Biochemist: A methionine sits in a loop at this site, between helices bearing aromatic and basic side chains. The target is a DUF2384 domain-containing protein from Actinomycetes, and its partner is a 91-residue minibinder.

The target sequence: MTNRTALESEQRPGLRAYEDSVRSTLPEVVTKLREILGVRLVAYIGNVKSTQPVATWASGQRSPGEVDADRLRLAFQIAGLLRERYSATTVQSWFKGMNPALGDIAPARVLRESDPVEVGTDLLAAAKSFAFVG

The starting binder: DEEEWEKFAVSGMNPELVAQGLRVIAKLVALSKKWKEAKSDEERKKIFARIVLRVAKILKKFGKLTPENKKYIRAFVKKHGLPSKDIEEVL

Structure prediction before any mutation:
Amino acid sequence: MTNRTALESEQRPGLRAYEDSVRSTLPEVVTKLREILGVRLVAYIGNVKSTQPVATWASGQRSPGEVDADRLRLAFQIAGLLRERYSATTVQSWFKGMNPALGDIAPARVLRESDPVEVGTDLLAAAKSFAFVG
Amino acid sequence: DEEEWEKFAVSGMNPELVAQGLRVIAKLVALSKKWKEAKSDEERKKIFARIVLRVAKILKKFGKLTPENKKYIRAFVKKHGLPSKDIEEVL
């Protein structure tokens, strides 16, 4: 395997966020995500009109639908990746801000209004560009 | 739908979040294709100014153009030397 072992062993951008997103339970995802993004943004991404369902997801009392769970898990991966370089406040601003790589649509809106399978690659690429390029 | 998003996006805004939002926007614009293809610093400043103007208009539309938010917008315009005529009309 021709890999840049020294560079990769020193720099693993986004790997931990990916691993955490795969191995965490949905209640753990929601709990950590609302600490980063705030409960209102989690509710928006999770496609609910109030914050009460977010608390029930975090406790494990109820679960979101499968597609909304996928949205929340993708958001958690993205938020974790961005937190490698930025404060929670900056991460929140990134989710809310018009993004030229996404057709000038905010990432939170893309997450809420699109199929996470279809947009995941573009969202992750935009997040990596913001966190690690520049 | 666009208005619903705009209302959500500005809810809970305070001066710290406006200032942070402007800094994030500056980086996103600097990474954009339009910015990289700009042929002069004047053109680049116009790109920034249009986005700052849009932010100011959204804040005003939803009653969030407070004195503190105006202060941060003006500081951003001054720091980056942005054309300010249209922005000041909104403020």
């Amino acid at each position: 395997m021709t890999n840049r072992t020294a560079l990769e062993s020193e720099q693993r951008p986004g790997l931990r966020a990916y691993e955490d997103s795969v191995r965490s339970t949905l209640p753990e995802v929601v709990t950590k995500l609302r600490e980063i993004l705030g409960v209102r943004l989690v509710a928006y991404i999770g496609n609910v009109k109030s914050t009460q369902p977010v608390a029930t997801w975090a406790s494990g009392q109820r679960s979101p639908g499968e597609v909304d769970a996928d949205r929340l898990r993708l958001a958690f991966q993205i938020a974790g990746l961005l937190r490698e370089r930025y404060s929670a406040t900056t991460v929140q601003s990134w989710f809310k801000g018009m993004n030229p790589a996404l057709g000038d649509i905010a990432p939170a809106r893309v997450l809420r209004e699109s199929d996470p399978v279809e947009v995941g690659t573009d969202l992750l690429a935009a997040a990596k560009s913001f966190a690690f390029v520049g | 739908d666009e208005e619903e998003w705009e209302k959500f996006a500005v809810s809970g805004m305070n001066p710290e979040l406006v200032a942070q939002g402007l800094r994030v926007i500056a980086k996103l614009v600097a990474l954009s294709k339009k910015w990289k293809e700009a042929k002069s610093d004047e053109e680049r400043k116009k790109i920034f100014a249009r986005i700052v103007l849009r932010v100011a208009k959204i804040l005003k539309k939803f009653g969030k153009l407070t004195p503190e938010n105006k202060k941060y917008i003006r500081a951003f315009v001054k720091k980056h030397g942005l054309p300010s005529k249209d922005i000041e009309e909104v403020l």

Structural biologist: All the structures are predicted, and every binding outcome is computed from them rather than measured. Each step mutates the current lead and is compared with it.

Biochemist: Phe8, in the binder's first helix, rests against target Arg40, Leu41 and Tyr44. Is Phe8→Leu likely to reinforce the interaction?

Structural biologist: No, it likely undermines it severely. No reliable pose emerges, so I can only infer that the starting binder depends on the ring's broad surface.

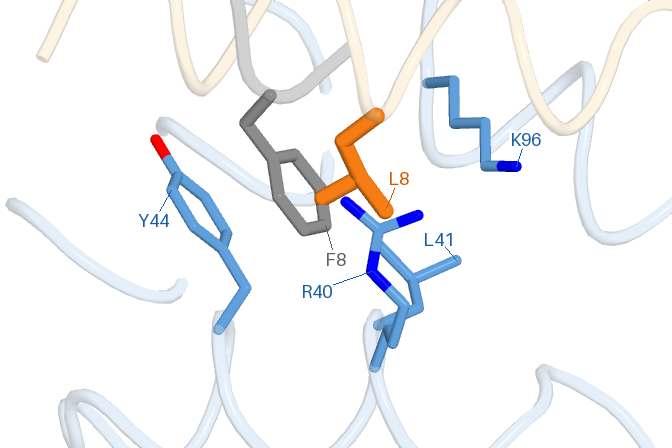
Phe8→Leu, with the old side chain gray, the new one orange, and target Arg40, Leu41, Tyr44 and Lys96 blue. The close-ups each come from a single predicted structure, whose polar contacts are dashed; only those that persist from model to model count as bonds in the text.

Biochemist: Ser11, in a binder loop, hydrogen-bonds to target Arg40. Does Ser11→Glu give the target a stronger partner?

Structural biologist: No, an equivalent one is predicted. Glutamate makes a salt bridge with that arginine, perhaps gaining only what it costs to strip water from the charges. Serine stays.

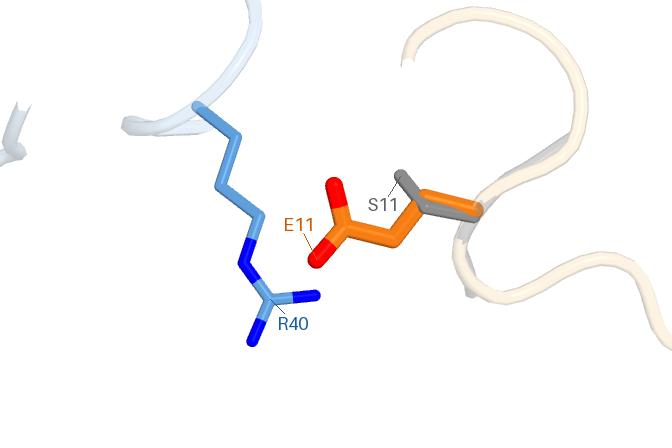
Ser11→Glu beside target Arg40.

Biochemist: Trp5, in the binder's first helix, lies against target Tyr44, Lys96, Ala106, Ala108 and Arg109. Which way does binding move with Trp5→Arg?

Structural biologist: Downward in the prediction, and the binder's placement becomes uncertain. A flexible cation is probably a poor substitute for a wide ring beside two basic residues.

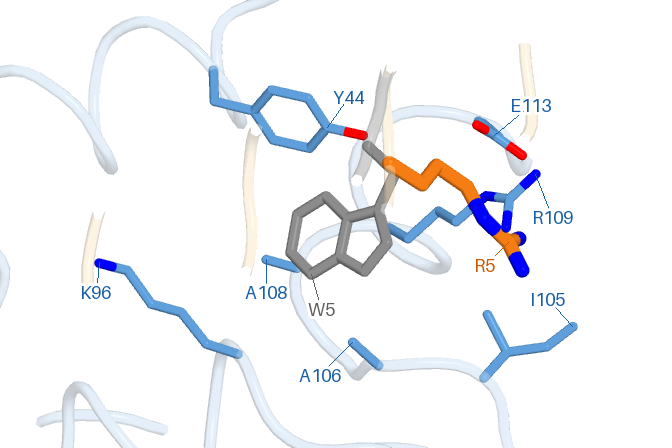
Trp5→Arg laid onto the earlier design's pose, near target Tyr44, Lys96 and Arg109.

Biochemist: In the binder's second helix, Leu28 contacts target Asn99 and Phe130. Is Leu28→Asn likely to reinforce the interaction?

Structural biologist: Yes, it is likely reinforced, and this becomes the current lead. Asparagine keeps both contacts, while binder Gln20 gains a hydrogen bond to target Thr89. A compact amide may suit this partly polar spot better.

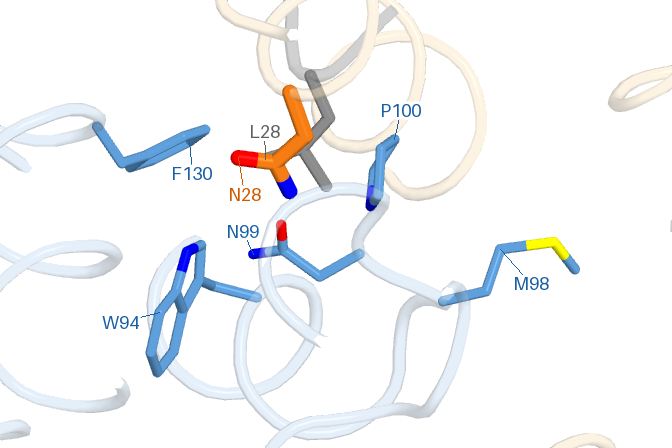
Leu28→Asn among target Trp94, Asn99, Pro100 and Phe130.

Biochemist: Further along that helix, Leu31 meets target Ser129 and Val133. Does Leu31→Glu make a stronger partner?

Structural biologist: No, a weaker one is expected. Glutamate only grazes those residues and target Gly134, and binder Lys27 loses its hydrogen bond to target Tyr86. Leucine's nonpolar reach seems useful here.

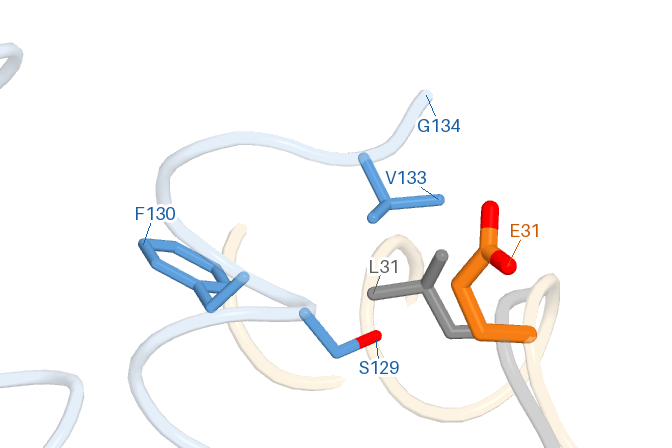
Leu31→Glu near target Ser129, Val133 and Gly134.

Biochemist: Arg54, in the binder's fourth helix, leans on the target's loop methionine, Met98. What direction does binding take with Arg54→Trp?

Structural biologist: Downward, as modelled. Tryptophan finds no lasting contact with the target. Presumably a long, flexible chain reaches the methionine where a rigid ring cannot.

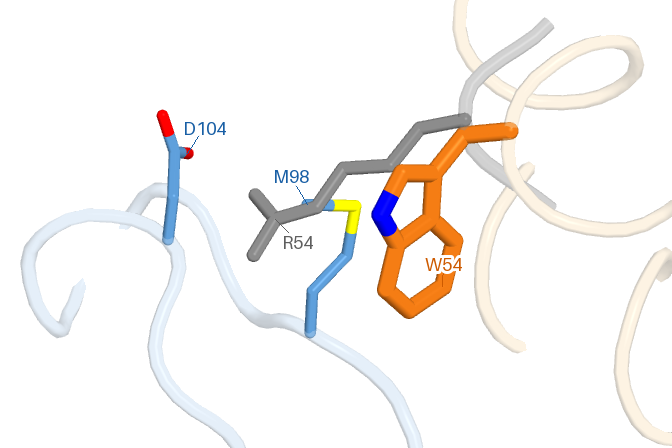
Arg54→Trp with target Met98 and Asp104.

Biochemist: Back at binder Trp5, which spans the target's Tyr44 to Arg109 patch, is Trp5→Met likely to reinforce the interaction?

Structural biologist: No, likely to undermine it. Methionine keeps most contacts but misses target Ala108, and binder Phe8 comes away from target Tyr44. Hydrophobicity alone apparently cannot replace the ring's shape.

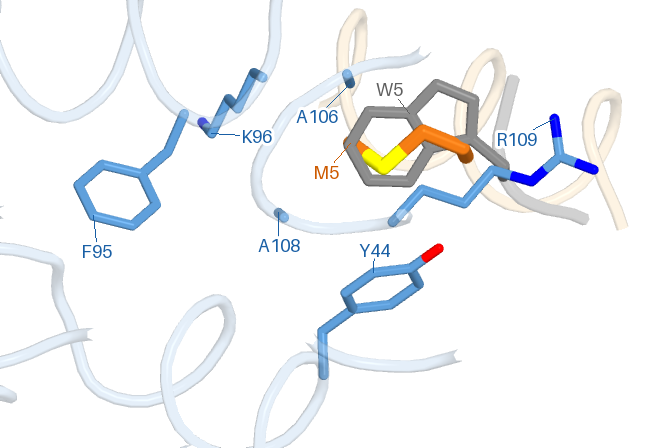
Trp5→Met among target Tyr44, Lys96, Ala106, Ala108 and Arg109.

Biochemist: Binder Asn28 sits against target Asn99 and Phe130. Does Asn28→Gly give a stronger partner than the current lead?

Structural biologist: No, a weaker one, by prediction. Glycine merely brushes target Pro100 and Phe130. Removing the side chain probably sacrifices packing and may loosen the helix.

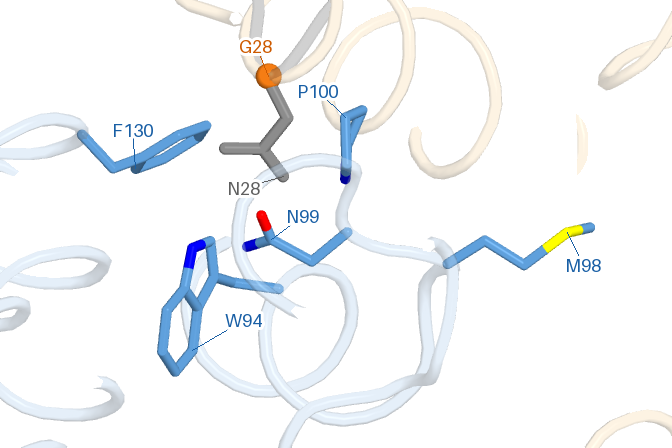
Asn28→Gly near target Asn99, Pro100 and Phe130.

Biochemist: Gln20, in the binder's second helix, hydrogen-bonds to target Thr89 and Ser93 and touches Thr90; binder Arg54 contacts target Met98. Where does binding go with Gln20→Phe plus Arg54→Lys?

Structural biologist: Predicted binding deteriorates. Phenylalanine touches only Thr89, without the hydrogen bonds, while lysine keeps Met98 and adds a salt bridge to target Asp104. The lost bonds may outweigh that bridge, but neither mutation is isolated.

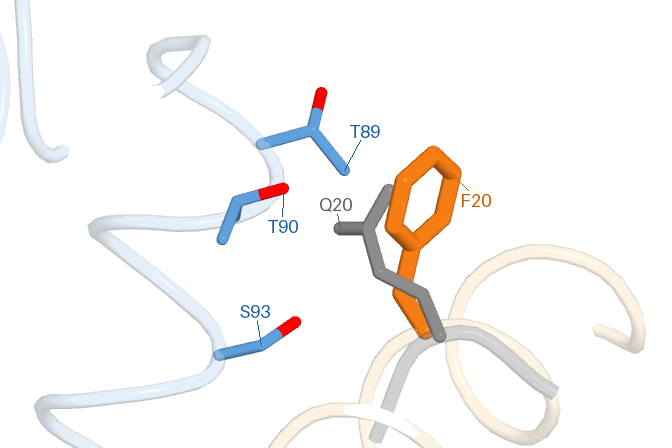
Gln20→Phe beside target Thr89, Thr90 and Ser93.

Biochemist: Val24, midway along the binder's second helix, nestles against target Ser93, Trp94 and Phe130. Is Val24→Tyr likely to reinforce the interaction?

Structural biologist: No, it is likely undermined by a wide margin. There is no trustworthy pose to inspect, but tyrosine is plausibly too large for the space valine fills.

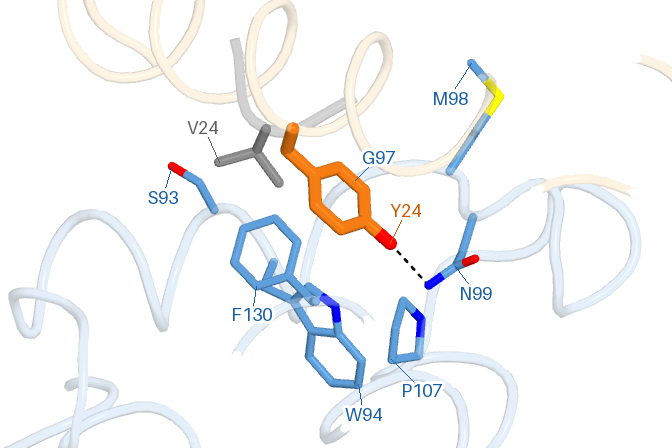
Val24→Tyr among target Ser93, Trp94 and Phe130.

Biochemist: Binder Trp5 covers the target's Ala106 and Ala108 as well as Tyr44, Lys96 and Arg109. Does Trp5→Gln make a stronger partner?

Structural biologist: No, a far weaker one is predicted. Glutamine retains only Tyr44 and Arg109, suggesting that a smaller, polar side chain leaves much of this patch uncovered.

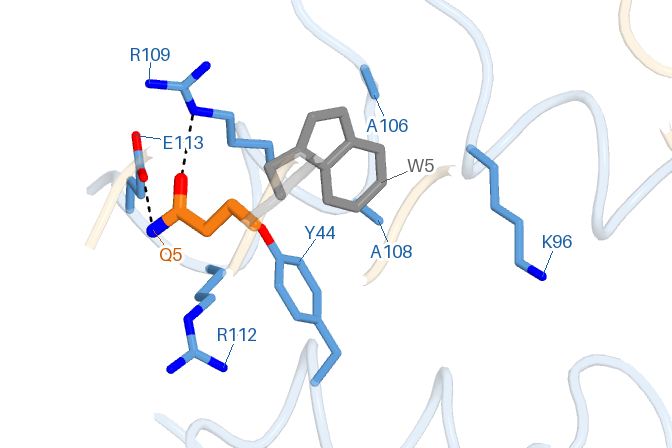
Trp5→Gln with target Tyr44, Lys96, Ala106, Ala108 and Arg109.

Biochemist: Ile51, in the binder's fourth helix, touches target Met98. Which way does Ile51→Tyr move binding?

Structural biologist: Sharply upward in the prediction, so Tyr51 joins Asn28 in the current lead. Tyrosine lies against target Met98, Pro100 and Asp104 and hydrogen-bonds to the aspartate. A ring with a polar tip seems well matched to a loop offering both nonpolar surface and a carboxylate.

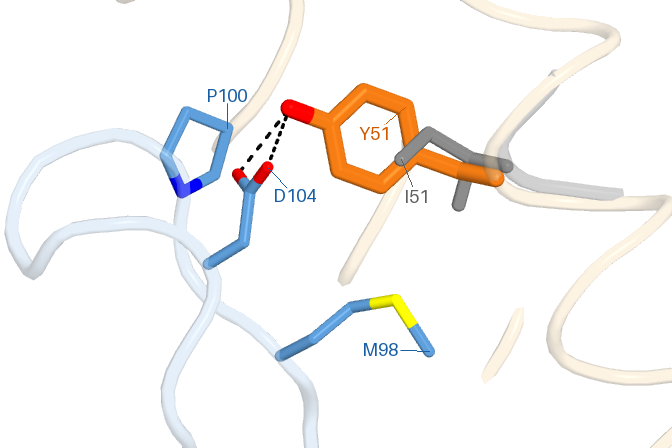
Ile51→Tyr beside target Met98, Pro100 and Asp104.

Biochemist: Near the binder's N-terminus, Glu2 touches target Arg109, while binder Leu31 meets target Ser129 and Val133. Are Glu2→Lys and Leu31→Val together likely to reinforce the interaction?

Structural biologist: No, they likely undermine it. Lysine still touches Arg109, but valine hardly reaches its neighbours. Binder Asp1 and Asn28 gain hydrogen bonds, yet binder Gln20 loses its bonds to target Thr89, and Asn28 leaves target Phe130. Charge repulsion, shorter reach or both could be responsible.

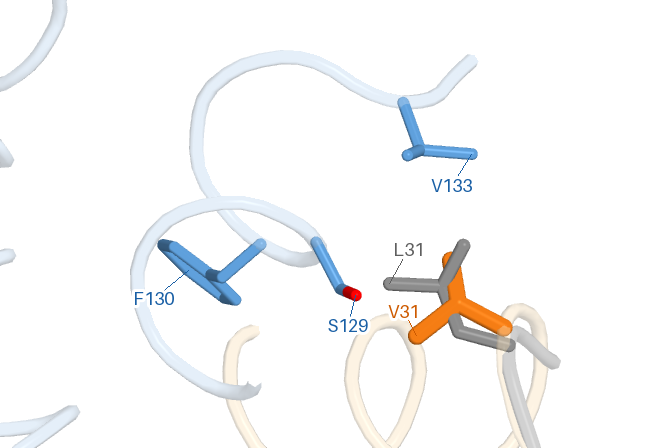
Leu31→Val near target Ser129, Phe130 and Val133.

Biochemist: Binder Trp5 now contacts target Tyr44, Lys96, Ala106 and Arg109, and Ile58, in the binder's fourth helix, skims target Met98. Does Trp5→Ile with Ile58→Lys give a stronger partner?

Structural biologist: No, a weaker one, as computed. Isoleucine meets target Tyr44 and Ser50, lysine still skims Met98, and binder Phe8 shifts from target Tyr44 to Lys96. Binder Ser11 also loses its bond to target Arg40. The first helix may be slipping, though either mutation could contribute.

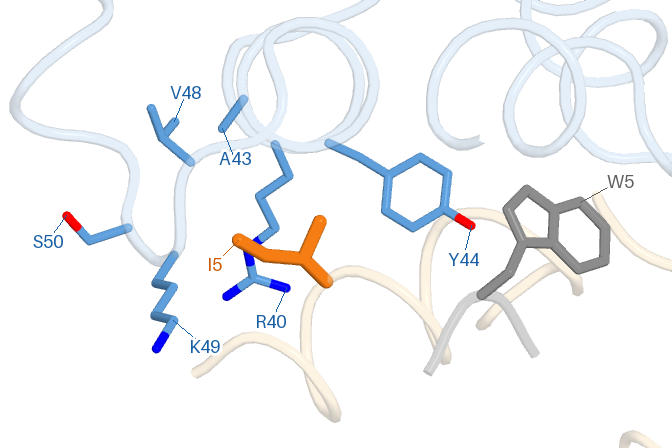
Trp5→Ile, with the old binder laid onto the new pose, near target Arg40, Tyr44 and Ser50.

Biochemist: Binder Phe8 rests on target Arg40, Leu41 and Tyr44, while Ala19, in the binder's second helix, has no stable target contact. What direction does binding take with Phe8→Leu plus Ala19→Glu?

Structural biologist: Essentially no change is predicted, so the current lead stands. Leucine keeps Arg40 and Tyr44, binder Trp5 picks up Leu41, and glutamate stays unengaged. The same leucine is very costly in the starting binder; perhaps Asn28 and Tyr51 now steady the pose, or Glu19 compensates indirectly.

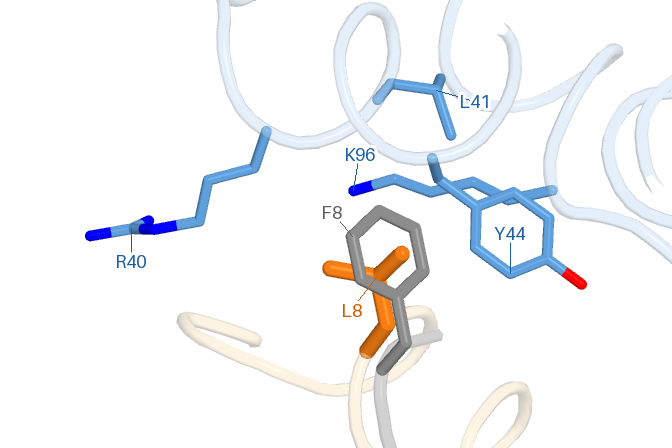
Phe8→Leu beside target Arg40, Leu41 and Tyr44.

Biochemist: Binder Val24 touches target Ser93, Trp94 and Phe130, and binder Tyr51 engages target Met98, Pro100 and Asp104. Is Val24→Ile with Tyr51→Asn likely to reinforce the interaction?

Structural biologist: No, likely to undermine it greatly. Isoleucine preserves valine's contacts, but asparagine only grazes Met98. Binder Gln20 also loses its bonds to target Thr89, and binder Asn28 its contact with Phe130. I suspect the missing tyrosine, without being able to clear the isoleucine.

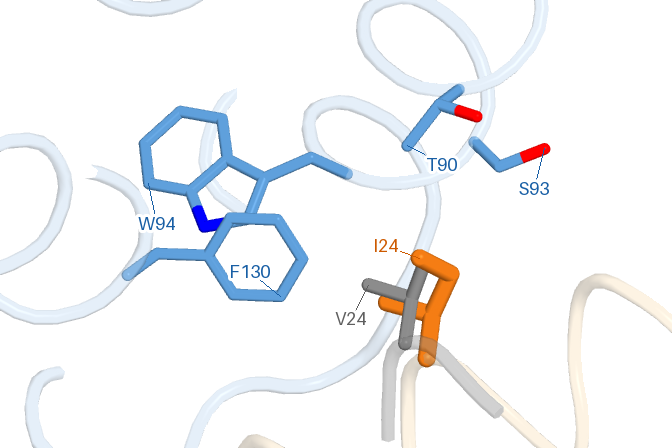
Val24→Ile among target Thr90, Ser93, Trp94 and Phe130.

Biochemist: Val29, in the binder's second helix, brushes target Pro100, on the loop that binder Tyr51 covers. Does Val29→Ile with Tyr51→Ala make a stronger partner?

Structural biologist: No, a much weaker one is expected. Isoleucine still just brushes the proline, while alanine gives up target Pro100 and Asp104 and scarcely reaches Met98. That again points to the tyrosine, although the mutations come as a pair.

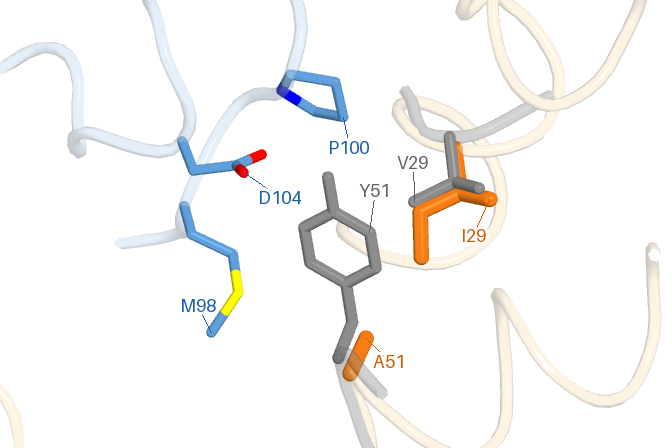
Tyr51→Ala and Val29→Ile with target Met98, Pro100 and Asp104.

Biochemist: Given that light contact with target Pro100, which way does binding move with Val29→Ala alone?

Structural biologist: Downward, as modelled. Alanine also brushes the proline, so the local contact explains little. Binder Gln20 loses its bonds to target Thr89 and binder Asn28 leaves target Asn99, hinting that valine helps seat the helix.

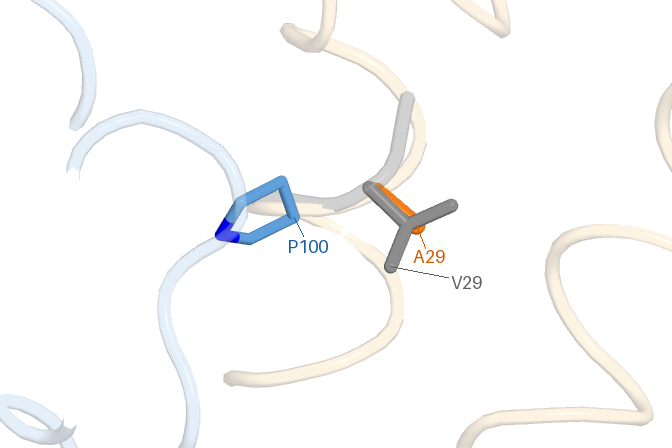
Val29→Ala beside target Pro100.

Biochemist: Binder Gln20 hydrogen-bonds to target Thr89, Thr90 and Ser93, while Tyr72, in the binder's fifth helix, has no consistent target contact. Is Gln20→Glu with Tyr72→Ala likely to reinforce the interaction?

Structural biologist: Yes, it is likely reinforced, and both are kept. Glutamate touches and hydrogen-bonds to Thr90 alone, and alanine remains unengaged. Binder Arg23 gains a bond to Thr90 and binder Ile25 meets target Gly97, while binder Ser11 loses its bond to target Arg40. The second helix may settle more favorably, but these contacts do not reveal which mutation helps.

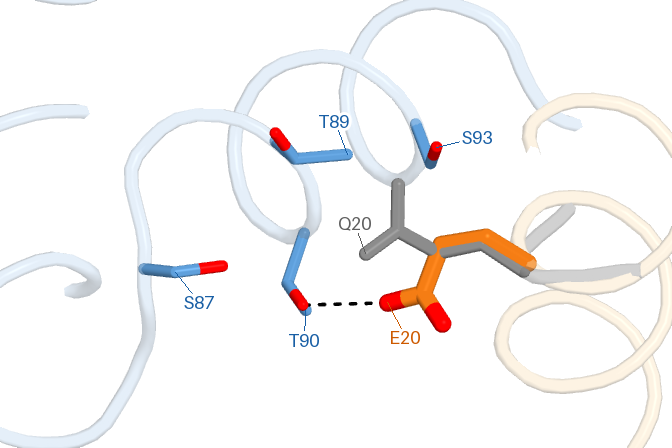
Gln20→Glu near target Ser87, Thr89, Thr90 and Ser93.

Biochemist: Which design ranks highest overall?

Structural biologist: The one carrying Gln20→Glu, Leu28→Asn, Ile51→Tyr and Tyr72→Ala. Its interface is confidently modelled, and its predicted binding is far better than the starting binder's.

Its sequence: DEEEWEKFAVSGMNPELVAEGLRVIAKNVALSKKWKEAKSDEERKKIFARYVLRVAKILKKFGKLTPENKKAIRAFVKKHGLPSKDIEEVL

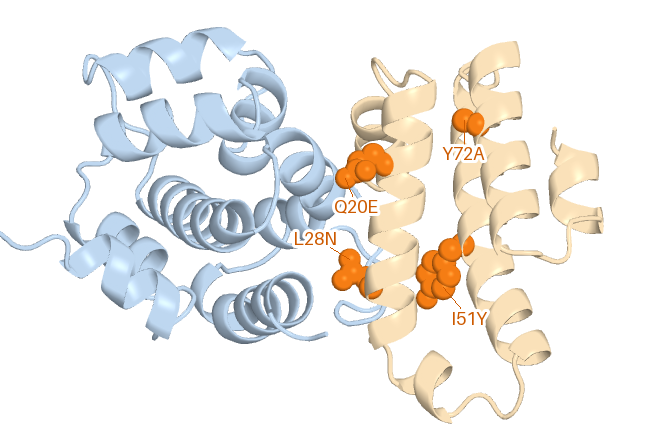
The whole final complex, with the target pale blue, the binder pale orange and side chains that differ from the start as orange spheres.

Biochemist: So what does this target want from a binder?

Structural biologist: The predictions favor contact from three helices. On the first, they favor tryptophan at position 5, covering the target's Tyr44, Lys96 and Arg109 patch, with a hydrophobic neighbour at 8. Phenylalanine is the safer choice there, since tolerance of leucine depends on the rest of the binder.

On the second, they favor a compact nonpolar residue at 24 against target Trp94 and Phe130, asparagine at 28 beside target Asn99, valine at 29, and leucine at 31 reaching target Val133. Position 20 appears to suit a hydrogen-bonding side chain facing target Thr90, though glutamate is supported only together with binder Ala72.

On the fourth, they strongly favor tyrosine at 51, spanning target Met98, Pro100 and Asp104, with a flexible arginine alongside at 54.

They disfavor replacing binder Trp5, shrinking positions 29 or 51, placing bulky rings at 24 or 54, and using glycine at 28 or glutamate at 31. An added salt bridge does not by itself promise better predicted binding.